User: The target is the KH domain of heterogeneous nuclear RNP K-like protein 2 from Kluyveromyces lactis.

Target sequence: QVSQTLAIPKEFVGALLGVGGNRIANLRKFTKTKIVIGQDPTENGDRIFTVWGNDQKSVKLAQTML

Starting minibinder sequence: SNPAEINGEIAELEGKMEPYTAKALKLMAKYHKARAELAAASGSTKEQRKILRTIDKIIGKINKVFVKHNKPLARVIELEAQL

The predicted pose of the binder on its target:
Amino acid sequence: QVSQTLAIPKEFVGALLGVGGNRIANLRKFTKTKIVIGQDPTENGDRIFTVWGNDQKSVKLAQTML
Amino acid sequence: SNPAEINGEIAELEGKMEPYTAKALKLMAKYHKARAELAAASGSTKEQRKILRTIDKIIGKINKVFVKHNKPLARVIELEAQL
């Protein structure tokens, strides 16, 4: 299993989640990944997204889509 | 149905999914270009708002592509469970 973390600027988080989380839910299915958003923002206000997948291709695809 | 028929249906469905994967990747390239343009527009609130609207529109288009891709994917998963 492969993982990656990404710091996403707060201004993009709402658009990536979508209404009721629909966009992130569809992204998880499309990329075959698990994506978890950290509870606390960083000092810069970014949110940490953690991505897990079965292989590097899946994780890189999700990273590209975030 | 027998395994050959199941695998044939899976291959056909995966063929229907491939154009949506390609379209999603093209839209993601536009998304990242727009994010770079937003970073470059740091001195203009009006320009930044225009770019943010464009980014939201692109993400909305990508989500529609995901929905279309994910419909045949659900059937593929169901068929794979029969093998």

Every structure and outcome here is a computed prediction, with no measurement behind it. What does the first trial, Leu73→Glu in the binder's helix 2, do?

Reply: Predicted affinity stays about level. Leu73 only grazes target Lys29 and Lys32, whereas glutamate forms a salt bridge with Lys32. Meanwhile, binder Thr21 loses contact with target Phe30, which may offset the new charge pair. The starting design remains the baseline.

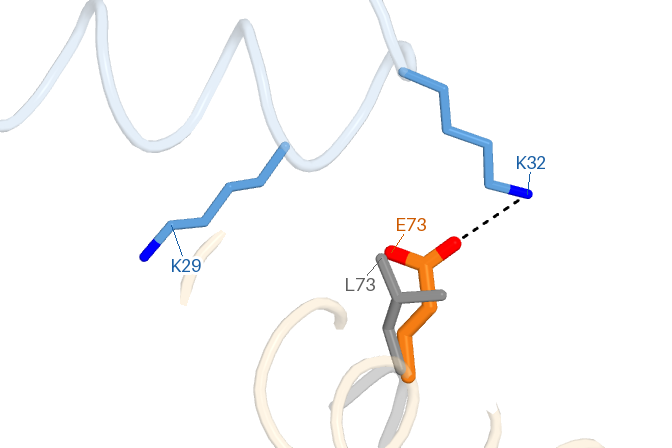
Leu73→Glu beside target Lys29 and Lys32, with the old side chain gray, the new one orange and target residues blue. Dashes in these pictures mark polar contacts in a single prediction; only those that persist from model to model count as bonds in the text.

User: What about Asn70→Ile, a turn back along that helix?

Reply: Predicted affinity falls sharply. Asn70 hydrogen-bonds to the backbone of target Asn26, which an isoleucine side chain cannot do. Losing that bond is a plausible cause, though the variant cannot be placed reliably on the target. Asn70 stays.

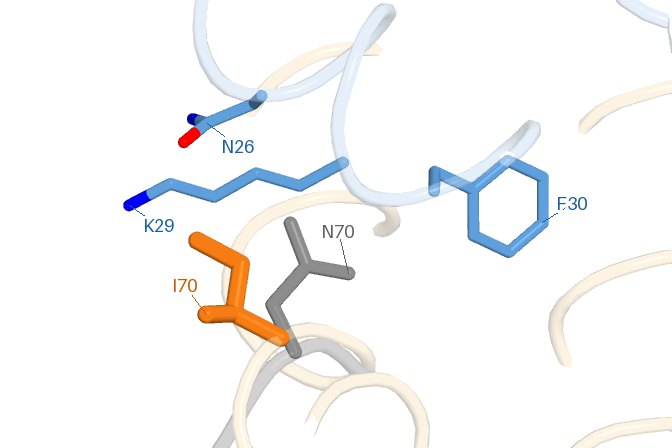
Asn70→Ile with target Asn26, Lys29 and Phe30.

User: How does Met28→Ile in helix 1 fare together with His69→Asn in helix 2?

Reply: The pair brings a large fall in predicted affinity and is dropped. In the baseline, Met28 rests against target Thr64 and Met65, and His69 against target Phe30. A branched isoleucine and a ringless asparagine might each fit less well, but the variant has no dependable model, and neither replacement can be singled out.

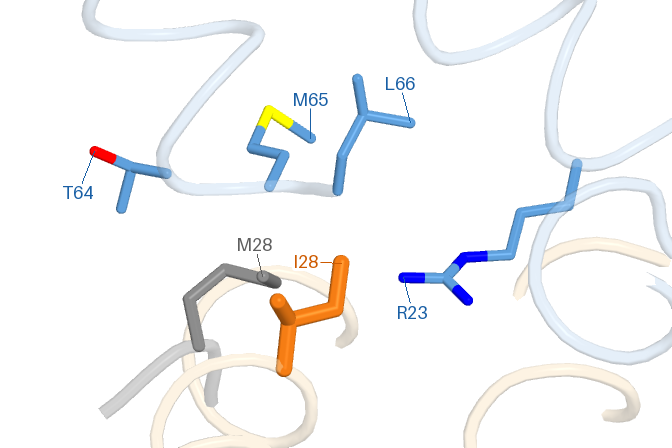
Met28→Ile with target Arg23, Thr64, Met65 and Leu66.

User: And Arg35→Val in helix 1?

Reply: There is little change in predicted affinity, so the baseline stands. Arg35 lies against target Phe12 and hydrogen-bonds to the backbone of target Leu66; valine keeps only the Phe12 contact. Binder Tyr31 also loses its hydrogen bond to Leu66, binder Ile55 its contact with Phe12, and binder Asp56 its salt bridge to target Arg23. New packing may compensate, as binder Ala24 and Leu25 meet target Met65, and Leu25 also reaches target Thr64.

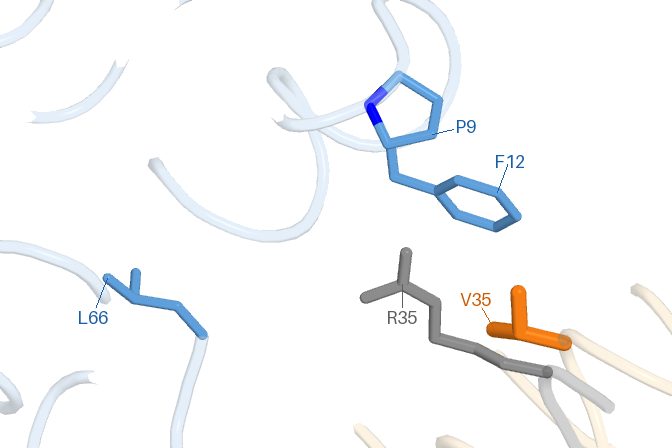
Arg35→Val near target Pro9, Phe12 and Leu66.

User: What happens with Asp56→Gln plus His69→Leu, both in helix 2?

Reply: Predicted affinity falls steeply, and neither is kept. Glutamine lacks the charge that pairs Asp56 with target Arg23, while leucine lacks the flat ring that His69 sets against target Phe30. Either loss could matter, but the modelled complex is too uncertain to reveal the new contacts.

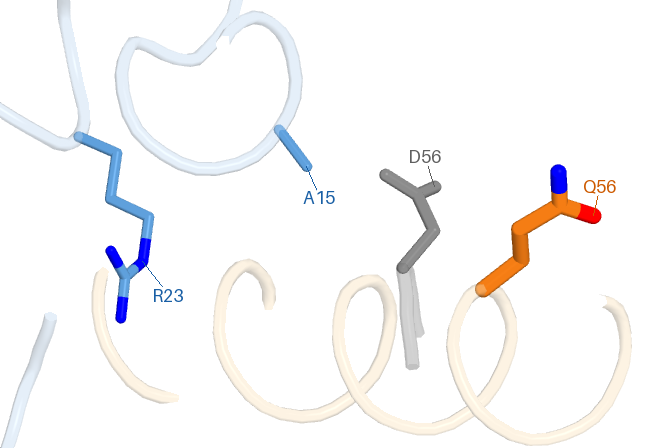
Asp56→Gln beside target Ala15 and Arg23.

User: What does Asp56→Asn do on its own?

Reply: It lowers predicted affinity. Asparagine is about the size of aspartate but neutral, so the salt bridge to target Arg23 disappears, leaving a faint touch on target Ala15. Binder Ala24 and Leu25 gain contact with target Met65, and binder Leu73 with target Lys29, without making up the difference. This suggests that the negative charge is useful, and Asp56 stays.

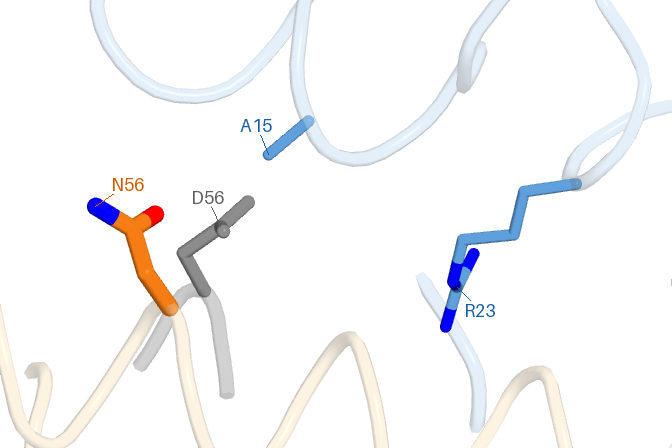
Asp56→Asn beside target Ala15 and Arg23.

User: How about His69→Phe as a single replacement?

Reply: A large fall in predicted affinity follows, so histidine is retained. Both rings contact target Phe30, and binder Leu73 now reaches target Lys29. However, target Arg23 loses its contacts with binder Asp56 and Asn63, and binder Tyr31 loses its hydrogen bond to target Leu66. The larger, nonpolar ring may alter how the whole binder sits.

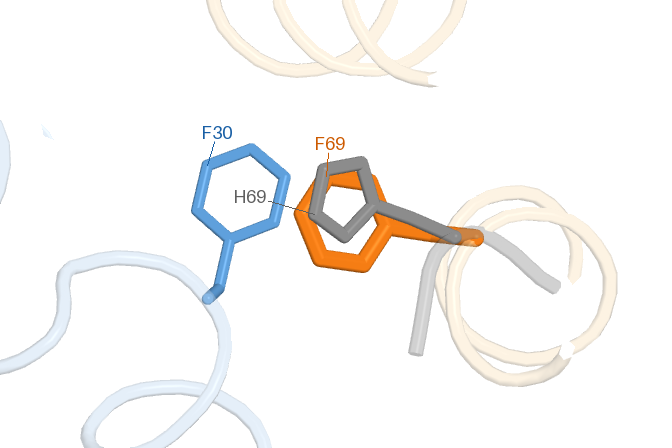
His69→Phe next to target Phe30.

User: What comes of combining Leu25→Val in helix 1 with His69→Val?

Reply: Predicted affinity falls, and the baseline is unchanged. Binder position 25 stays marginal, brushing target Leu61 and Thr64 instead of Leu61 and Met65, while Val69 still meets target Phe30. Binder Glu14 gains a salt bridge to target Lys32, and binder Leu73 settles against target Lys29 and Phe30. Against that, the binder loses the Tyr31 hydrogen bond, the Asp56 salt bridge and the contact of its Ile59 with target Ala15. The effects of the two replacements cannot be separated.

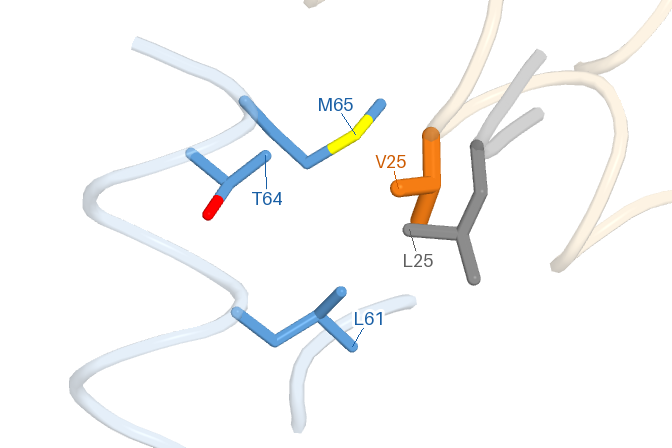
Leu25→Val near target Leu61, Thr64 and Met65.

User: What is the outcome of Asn70→Met?

Reply: Predicted affinity falls far below the baseline, so it is discarded. No trustworthy bound arrangement emerges, but methionine lacks the amide that bonds to the backbone of target Asn26. Since flexible methionine and branched isoleucine both fare badly, lost polarity seems a likelier cause than branching.

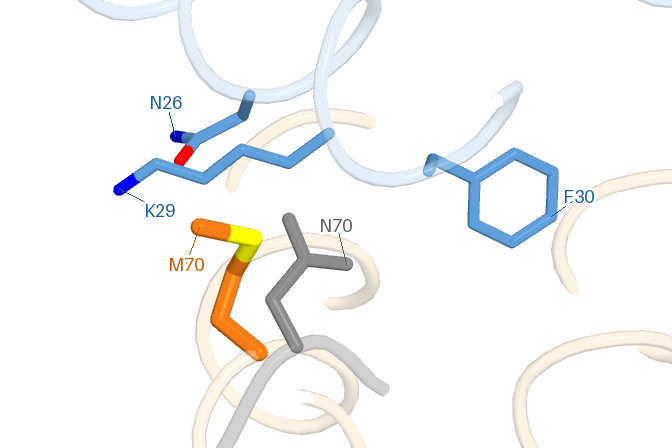
The Asn70→Met variant laid onto the baseline's pose, with target Asn26, Lys29 and Phe30.

User: And the replacement Arg35→Met?

Reply: Here predicted affinity falls, and Arg35 stays. Methionine keeps the contact with target Phe12 but gives up the bond to the backbone of target Leu66. The binder's Tyr31, Ile55 and Asp56 suffer the same losses as with valine, while only its Leu25 gains packing, against target Met65. Less compensation may be the difference, though the contacts do not settle it.

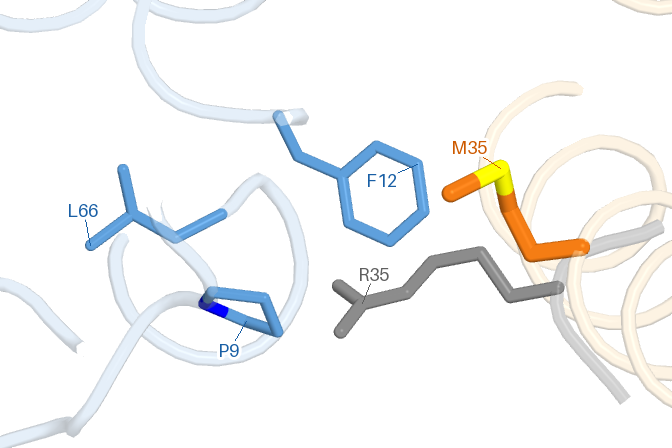
Arg35→Met near target Pro9, Phe12 and Leu66.

User: How does Val67→His in helix 2 turn out?

Reply: It reduces predicted affinity and is not kept. Val67 just skims target Asn26, and histidine finds no stable partner on the target. The salt bridge from binder Asp56 to target Arg23 also vanishes, a distant effect that the local contacts do not explain.

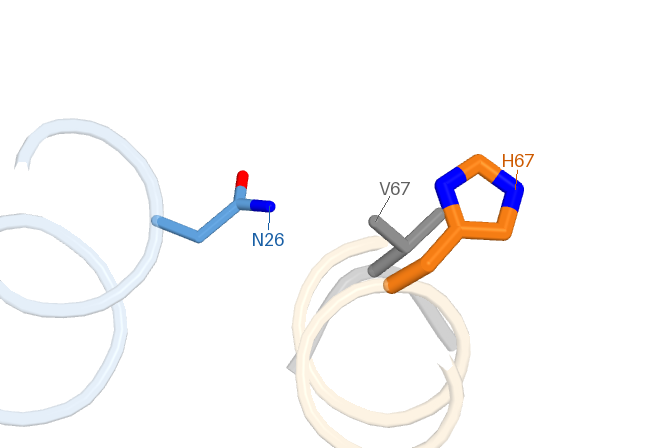
Val67→His beside target Asn26.

User: What about Ile59→Trp, also in helix 2?

Reply: Predicted affinity rises, and this variant becomes the baseline. Ile59 sits against target Ala15, Leu16 and Arg23. Tryptophan keeps those partners and extends to target Met65, so its broad ring probably covers this largely nonpolar patch more fully.

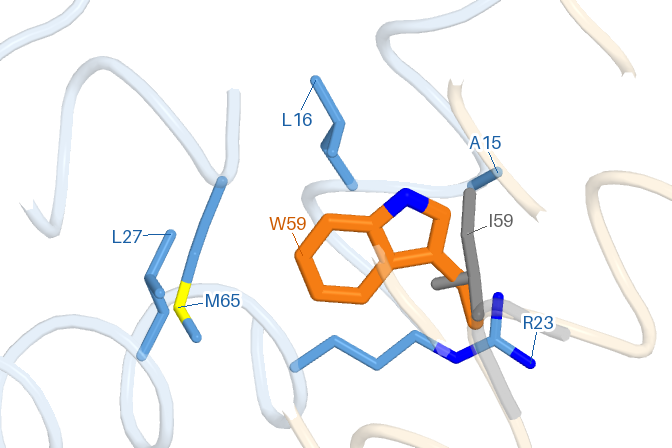
Ile59→Trp among target Ala15, Leu16, Arg23, Leu27 and Met65.

User: With Trp59 in place, what does Met28→Trp do?

Reply: It sends predicted affinity sharply down and is dropped. In this baseline, Met28 contacts target Met65. Tryptophan touches both Met65 and target Thr64 and hydrogen-bonds to the Thr64 backbone, but binder His32 loses its own bond to that backbone. The bulky ring may crowd the site, so added contact need not mean a better fit.

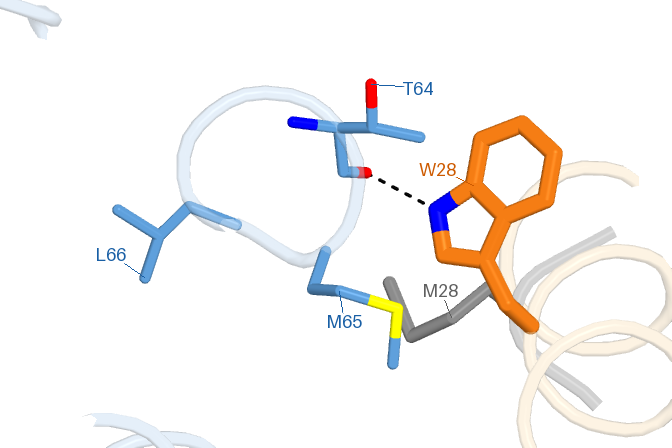
Met28→Trp with target Thr64, Met65 and Leu66.

User: How does Leu38→Tyr in helix 1 compare?

Reply: Predicted affinity rises by a wide margin, and Tyr38 joins the baseline. Leucine contacts only target Phe12. Tyrosine preserves that contact while lying against target Glu11 and hydrogen-bonding to it. A ring tipped with a hydroxyl seems well suited to these neighbouring aromatic and acidic residues.

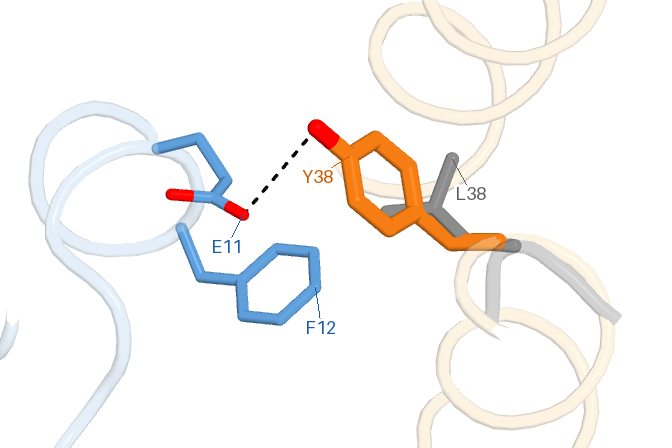
Leu38→Tyr beside target Glu11 and Phe12.

User: What happens when Met28→Ala is paired with Phe66→Met in helix 2?

Reply: Together they raise predicted affinity, and both are carried forward. Ala28 still touches target Met65. Met66 keeps the phenylalanine's contacts with target Asn26, Leu27 and Phe30, but not with Met65. Elsewhere, binder Ala24, Leu25 and Tyr31 gain contacts with target Met65, Leu61 and Leu16, respectively. Less bulk may let helix 1 settle closer, although neither replacement can be credited alone.

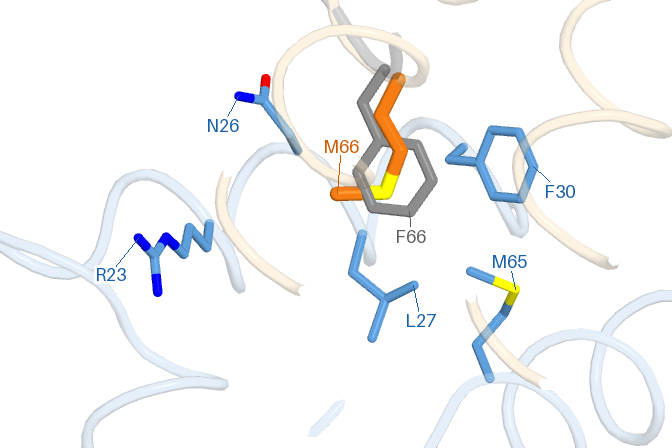
Phe66→Met among target Arg23, Asn26, Leu27, Phe30 and Met65.

User: And Trp59→Phe on that baseline?

Reply: Predicted affinity holds roughly steady, so Trp59 stays. Tryptophan here touches target Ala15, Leu16, Arg23, Leu27 and Met65, whereas phenylalanine keeps only Leu16. Binder Ala24 and Leu25 also lose their contacts with target Met65 and Leu61. The contacts do not explain why these losses cost so little.

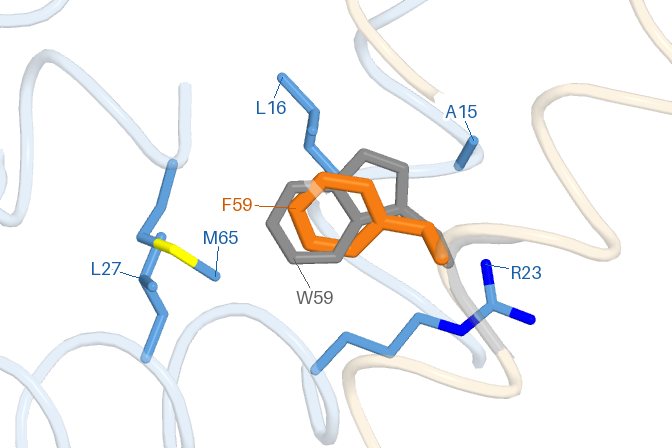
Trp59→Phe among target Ala15, Leu16, Arg23, Leu27 and Met65.

User: What does Asn63→Asp in helix 2 change?

Reply: It leaves predicted affinity about the same, and the baseline keeps Asn63. Both side chains rest against target Arg23 and hydrogen-bond to target Asn26. The added negative charge forms no salt bridge in the model, despite the nearby arginine.

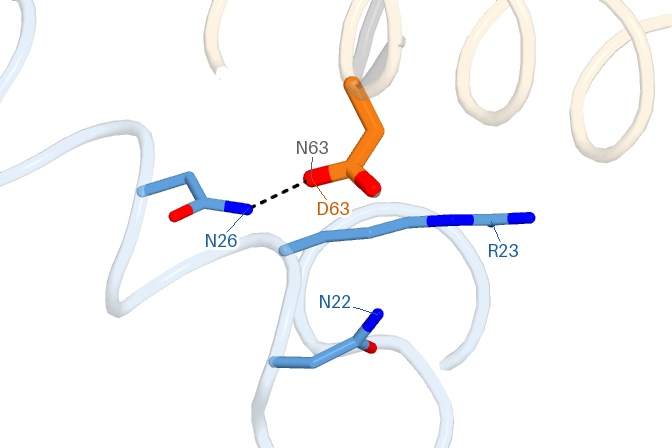
Asn63→Asp near target Asn22, Arg23 and Asn26.

User: Which design comes out best overall?

Reply: The one carrying Met28→Ala, Leu38→Tyr, Ile59→Trp and Phe66→Met. Its predicted affinity is far above that of the start, and its interface is modelled with confidence.

Final sequence: SNPAEINGEIAELEGKMEPYTAKALKLAAKYHKARAEYAAASGSTKEQRKILRTIDKIWGKINKVMVKHNKPLARVIELEAQL

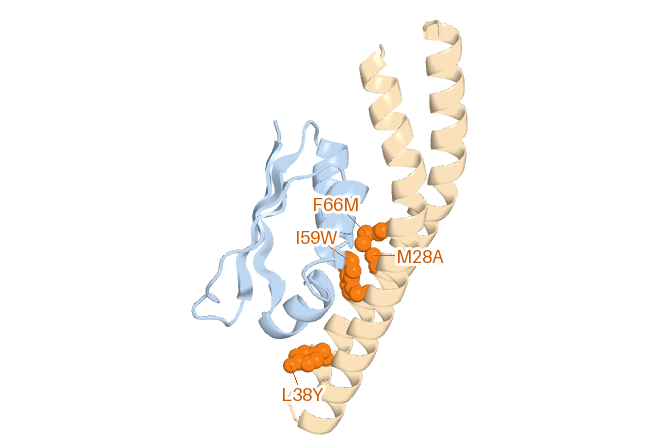
The whole final complex, with the target pale blue, the binder pale orange and side chains that differ from the start as orange spheres.

User: What does this target want from a binder?

Reply: The predictions favor nonpolar packing from both helices, supported by specific polar contacts. At binder position 38, they prefer tyrosine, which can engage target Glu11 as well as Phe12. At binder position 59, they favor an aromatic ring near target Leu16, with tryptophan and phenylalanine performing similarly. The smaller binder residues Ala28 and Met66 are favored as a pair.

Among the binder's polar residues, the predictions support keeping Asn70 for its bond to the target backbone, a negative Asp56 opposite target Arg23, and His69 against target Phe30. Binder Tyr31, His32 and Arg35 bond to the backbone of target Thor64 or Leu66, although the first two are never varied and valine is tolerated in place of Arg35. Adding a negative charge at binder position 63 or 73 brings no clear predicted gain.

The binder replacements to avoid, on these predictions, are nonpolar side chains at 70, loss of charge at 56, phenylalanine at 69, tryptophan at 28, methionine at 35 and histidine at 67.